# A minibinder against nucleoside triphosphate pyrophosphatase

The target was nucleoside triphosphate pyrophosphatase from Actinomycetes.

Target sequence: MTRRLILASQSPARLGLLKAAGFAPDVIVSGVDEDAVTAPTPAELARALAEAKASVVAARPEARDAVVIGCDSVLDLDGQALGKPADAEEATARWKSMRGRAGTLQTGHCVYADGRWTSAVASTVVRFGEPTDAEIAAYVATGEPLYVAGAFTLDGRSAPFIDGIDGDHGNVIGLSLPLVRRLLAELGVGITELWAPTEA

Starting binder: SKFAKLVEQMLVLAQEGGMSKEDFMKALKFAAEIAQRQGMKFTKEILEEVKELMKKYGLYDEEKFEELKKKLLSQ

Co-folded model of the target and the binder:
Amino acid sequence: MTRRLILASQSPARLGLLKAAGFAPDVIVSGVDEDAVTAPTPAELARALAEAKASVVAARPEARDAVVIGCDSVLDLDGQALGKPADAEEATARWKSMRGRAGTLQTGHCVYADGRWTSAVASTVVRFGEPTDAEIAAYVATGEPLYVAGAFTLDGRSAPFIDGIDGDHGNVIGLSLPLVRRLLAELGVGITELWAPTEA
Amino acid sequence: SKFAKLVEQMLVLAQEGGMSKEDFMKALKFAAEIAQRQGMKFTKEILEEVKELMKKYGLYDEEKFEELKKKLLSQ
């Protein structure tokens, strides 16, 4: 029997990454008031948010005997923590500000199993290209940037506007699977215990 | 307190789902350890508030709670 895995995140991208890697997570939304969480840096903020989400979800009866993963991403642009843009106007302003620059995708990870937990941050540098004003306007019109931290996707319509990354591409998309593996190992959980059965 | 409000939210869901006192204590320990890592200092006043909430929802385990209380106050 496959041990149950719970993702304490609303992110379809994180769910997709886990499914593509052979996991079968259940999603439970934490309801954490993210505005109530503060930290001195974007990395510390992402870590604290991941911890809060995991702890709230682990307290649910549905999480009994499950492994819980909490996760949160912010774009760190010159020390400023940038989450999802509030609207199209903000998304446009962000692209005009970040084009031609580099930022760091900071993703907090917290894992919980069997009364034990651990957390860490994965950091990936993103080098933004220089889309024109017209390209930015067209991208924002799709609505895609409104649903992702940092207002961009590595694997979606803004991919042509990303010149490269330094680090783990999954971390930019939603979470770092290598880090998840290491954190679970610290708790004595092997990732193959969490793989969904292969089809017969 | 902010922590006690979080604990009450946890208690509502735990009670509705029929969670055991033992399982709730594991979750409380996790939340408390997170709060400490993030810089919260526990006081006797905060912990008494939490204790009363746990009694209200029928999820108070005296032995386990006192054990956690000792740990949290030693910081």

Every structure and effect on binding described here was computed, and none was measured.

## Helix 2, from target W117 to R64

The first design carried F30→E, replacing a binder ring that lay against target A54, S55, A58, C110, Y112 and W117. It was predicted to engage the target far less tightly than the start, which remained the current lead. No reliable pose emerged, probably because burying a carboxylate in this largely nonpolar patch is costly.

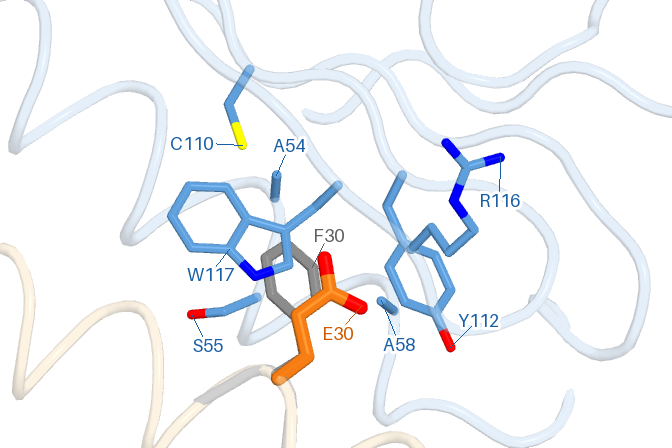
F30→E laid onto the starting pose near target S55, Y112 and W117, with the old side chain gray, the new one orange and target residues blue. Here and below, any dashes link polar atoms that lie close in one sampled model; the discussion ignores those that don't recur across predictions.

D23→Y replaced an aspartate that formed a salt bridge with target R64. Predicted binding went up sharply, and this became the current lead. The tyrosine rested against R64 and hydrogen-bonded to the backbone of target A58 and A63, while binder Q38 lost its hydrogen bond to target E51. A broad ring with a polar tip apparently offered more than the ion pair.

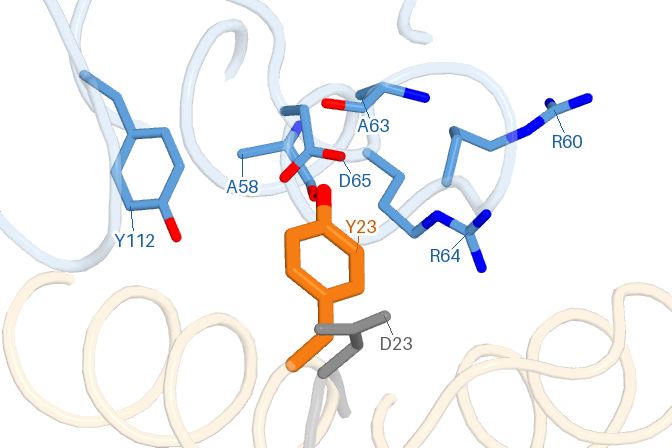
D23→Y with target A58, A63 and R64.

A27→L + F30→N changed an alanine touching target A59 and the ring beside target Y112 and W117. Computed affinity rose, and both mutations joined Y23 in the current lead. The binder shifted: L27 still met A59, while N30 retained Y112 and W117 and hydrogen-bonded to the backbone of target G115. Fuller packing at 27 or the neutral amide at 30 could have helped, but neither was tested alone.

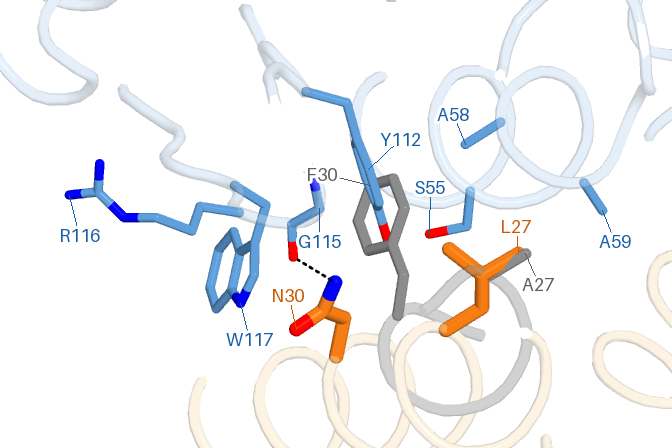
A27→L + F30→N with target A59, Y112, G115 and W117.

Y23→F removed the hydroxyl from the ring lying against target R64. Modelled binding was greatly weakened, and the phenylalanine only grazed R64. The hydroxyl may have helped seat the ring, although its earlier backbone hydrogen bonds were not evident in the current lead, so the contacts explained the loss only partly.

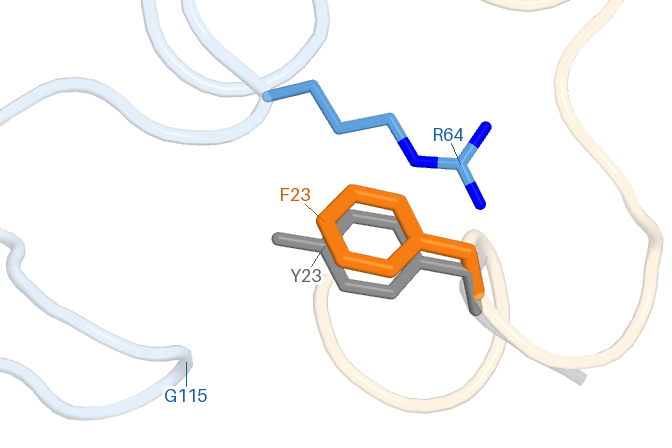
Y23→F with target R64 and G115.

## Around target E51 and W117

K2→R + R37→K exchanged two basic residues. Binder K2 had hydrogen-bonded to target T38, while R37 formed salt bridges with target E44 and E51 and lay against the like-charged R47. This form performed far worse than the current lead in the prediction and had no dependable pose. Lysine may have been unable to span both glutamates, but either mutation could have been responsible.

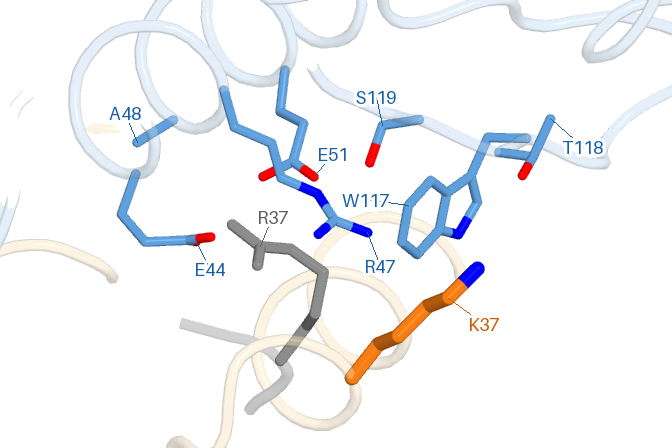
R37→K with target E44, R47 and E51.

N30→K replaced the amide that touched target Y112 and W117 and bonded to the G115 backbone. It lost heavily to the current lead on predicted binding, and the binder could not be placed with confidence. As with glutamate earlier, a charge seemed unwelcome beside these rings.

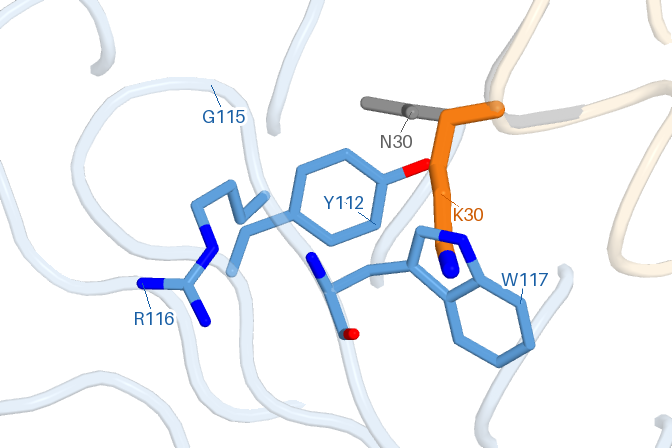
N30→K laid onto the current lead's pose, with target Y112, G115 and W117.

E33→H altered a glutamate that both leaned on target W117 and hydrogen-bonded to it. The binder was predicted to hold far less tightly, with no settled arrangement. Histidine probably could not reproduce the carboxylate's reach and bonding geometry.

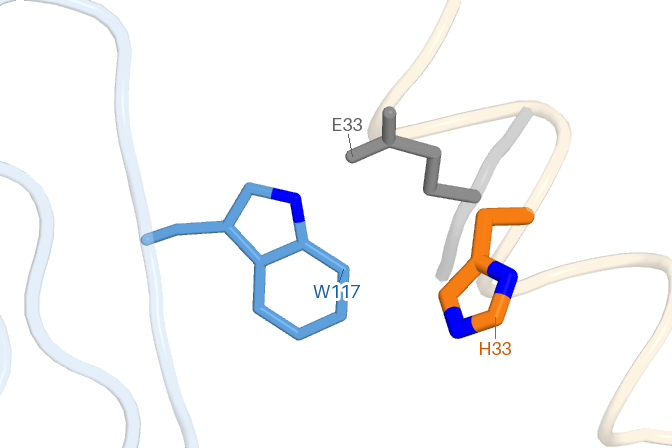
E33→H with target W117.

E33→R + Q38→F changed that same partner of W117 along with binder Q38, which in the current lead again hydrogen-bonded to target E51. Computed binding went down steeply, leaving no trustworthy pose. Arginine reversed the charge and phenylalanine lacked a bonding group, so either could have broken a polar contact.

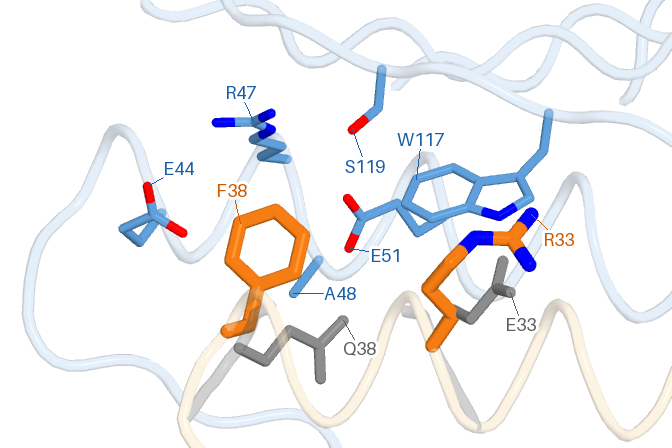
E33→R + Q38→F laid onto the current lead's pose, with target E51 and W117.

## Along the target helix bearing E51 and A59

A14→Y put a large ring on binder helix 1, where alanine had just brushed target A59. Predicted affinity fell far below that of the current lead, and the pose became uncertain. There was probably too little room for tyrosine, since a light contact need not imply an empty pocket.

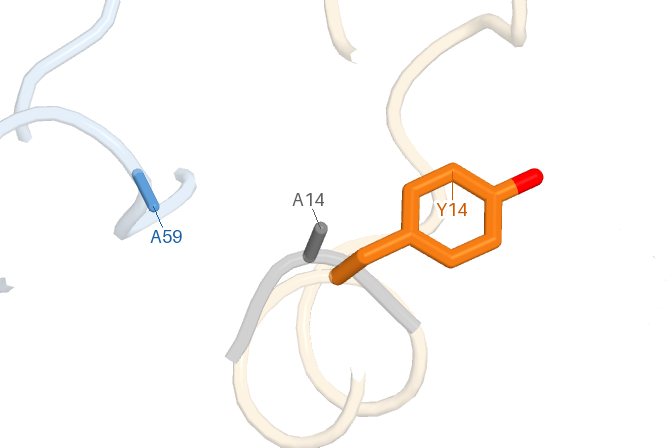
A14→Y with target A59.

Q38→M took away the amide bonded to target E51. Modelled binding was severely weakened, and no convincing complex formed. Methionine is similar in length but cannot donate that hydrogen bond, which suggested that polarity mattered here.

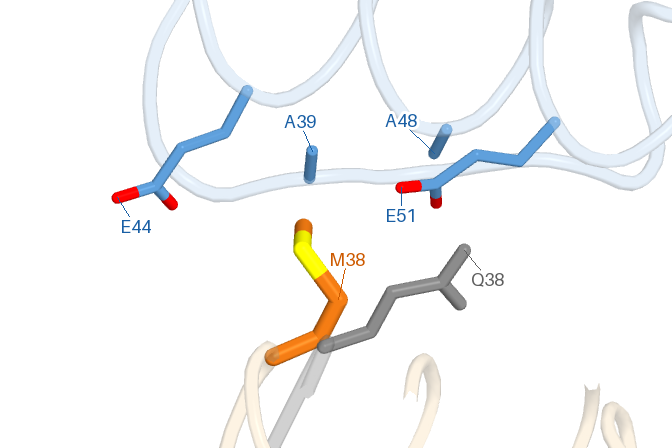
Q38→M with target A48 and E51.

A14→V added two methyl groups to the alanine at the edge of target A59. This form was predicted to perform worse than the current lead. Valine still only skimmed A59; binder M10 lost target S55, binder M19 traded target A59 for P61, and binder Y23 regained a bond to the A58 backbone. The extra bulk seemed to disturb its neighbours without adding useful contact itself.

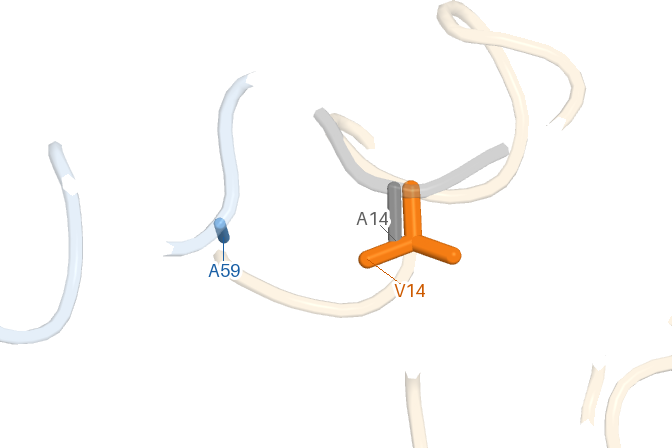
A14→V with target A59.

## Target R64, the aromatic patch and helix 1

M10→L + Y23→D replaced a methionine spread over target S55, V56 and A59, and restored the original aspartate in place of the ring against R64. The pair lost by a wide margin on computed binding and gave no reliable pose. Losing tyrosine could plausibly account for that, so leucine's own effect remained unknown.

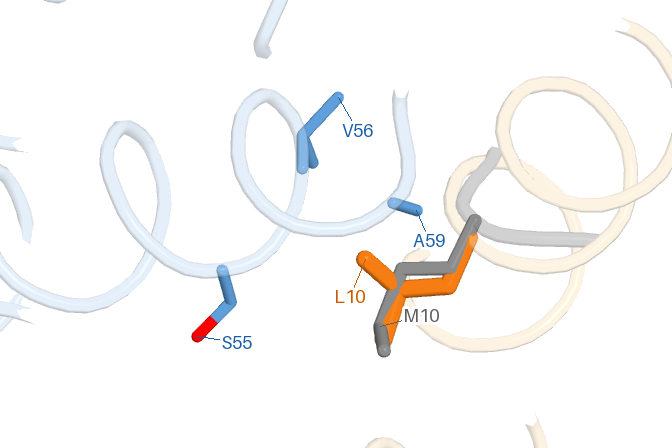
M10→L laid onto the current lead's pose, with target S55, V56 and A59.

N30→D turned the amide beside target Y112, W117 and G115 into an acid. The binder was expected to engage far less tightly than the current lead, and its placement was unresolved. Aspartate has nearly the same shape, so the likely causes were its charge and its inability to donate a hydrogen bond.

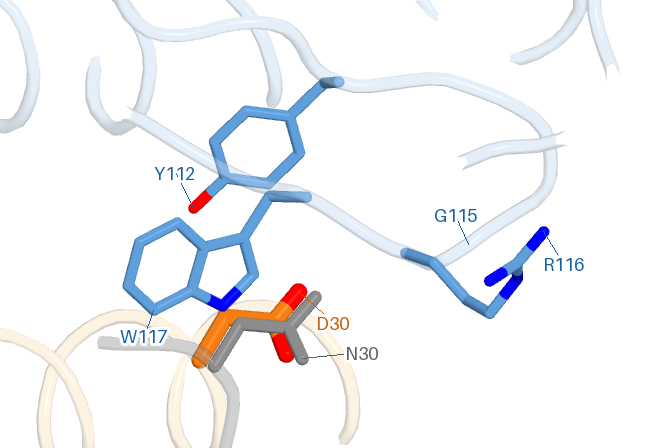
N30→D with target Y112, G115 and W117.

Y23→L exchanged the ring on target R64 for a branched aliphatic group. Predicted binding dropped a long way, and leucine made no persistent contact with the target. As with phenylalanine, hydrophobicity alone appeared insufficient.

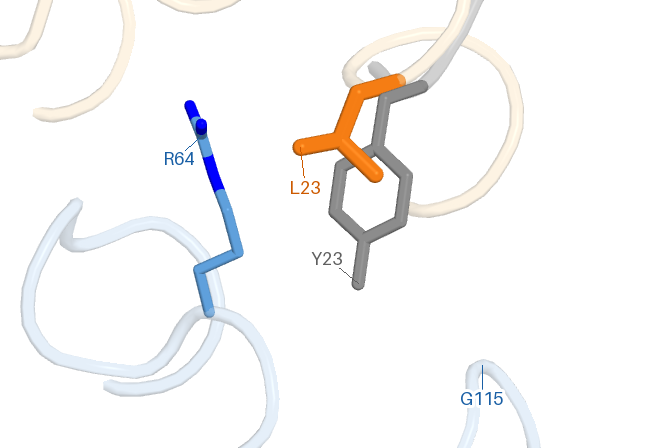
Y23→L with target R64 and G115.

L6→T + Y23→V shortened the binder residues resting on target A52 and R64, respectively. Computed affinity fell steeply, with no credible pose. Valine probably could not reach R64, and threonine may have thinned the packing on A52, but their effects could not be separated.

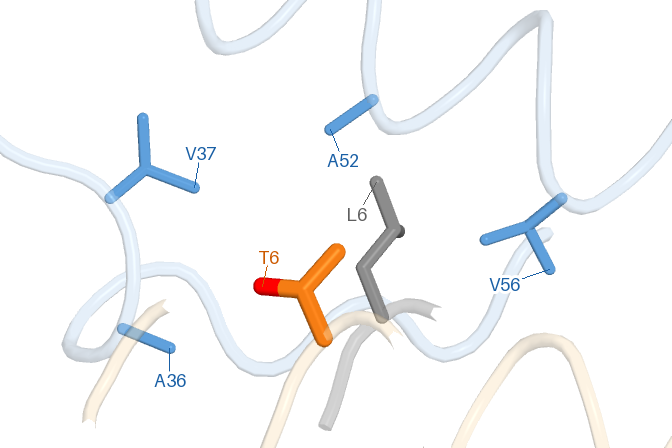
L6→T with target A36, A52 and V56.

## The flanks, at target E44 and R60

R37→S removed the arginine that bridged target E44 and E51 alongside R47. Modelled binding was much weakened, and the binder found no well-defined position. Serine, short and neutral, presumably forfeited both salt bridges, outweighing any relief from repulsion by R47.

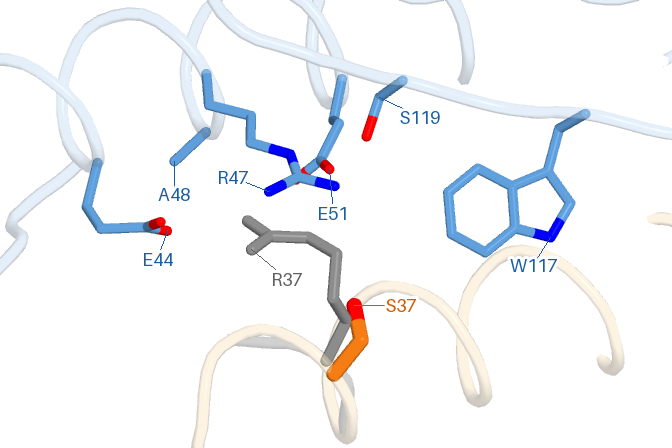
R37→S laid onto the current lead's pose, with target E44, R47 and E51.

L13→N put an amide on helix 1 where leucine had touched target V56, A59 and R60. This form performed better in the prediction and became the current lead. Asparagine kept contact with A59 and R60 and hydrogen-bonded to the V56 backbone, while binder E16 gained a salt bridge to R60. These polar links likely more than repaid the lost hydrophobic surface.

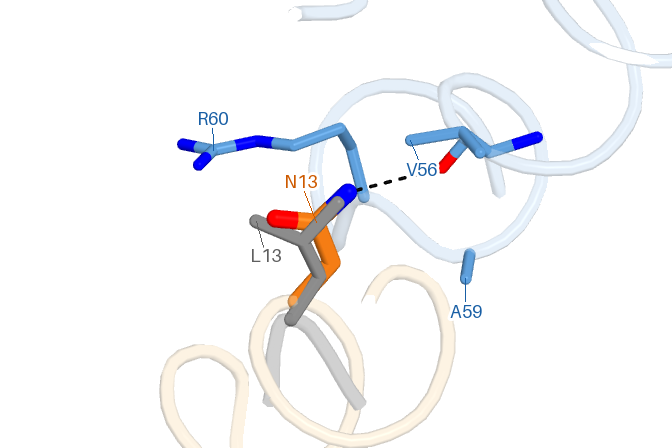
L13→N with target V56, A59 and R60.

## The whole interface

The best design carried L13→N + D23→Y + A27→L + F30→N. It was predicted to bind far better than the start, with a confidently modelled interface.

Final binder: SKFAKLVEQMLVNAQEGGMSKEYFMKLLKNAAEIAQRQGMKFTKEILEEVKELMKKYGLYDEEKFEELKKKLLSQ

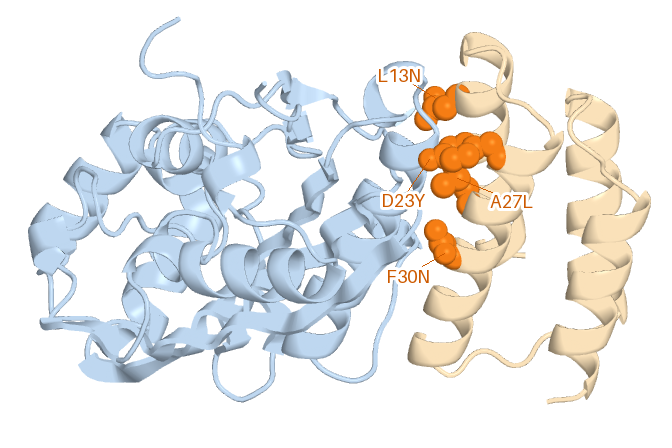
The final complex, with the target pale blue, the binder pale orange and side chains that differ from the start as orange spheres.

On binder helix 2, the predictions favored tyrosine at 23 against target R64, over aspartate, phenylalanine or leucine. Position 30, beside target Y112 and W117, did best uncharged, with asparagine preferred in combination with leucine at 27. They also favored keeping the polar partners further along: glutamate at 33 for target W117, arginine at 37 for target E44 and E51, and glutamine at 38 for E51.

On helix 1, they favored asparagine at 13, bonded to the target V56 backbone, and a small alanine at 14. Binder L6 and M10 supplied nonpolar packing from target A52 to A59, though neither was mutated alone. The changes to avoid, by these predictions, were a charge of either sign at 30, added bulk at 14, loss of the tyrosine at 23, and replacements that gave up the polar contacts at 33, 37 or 38.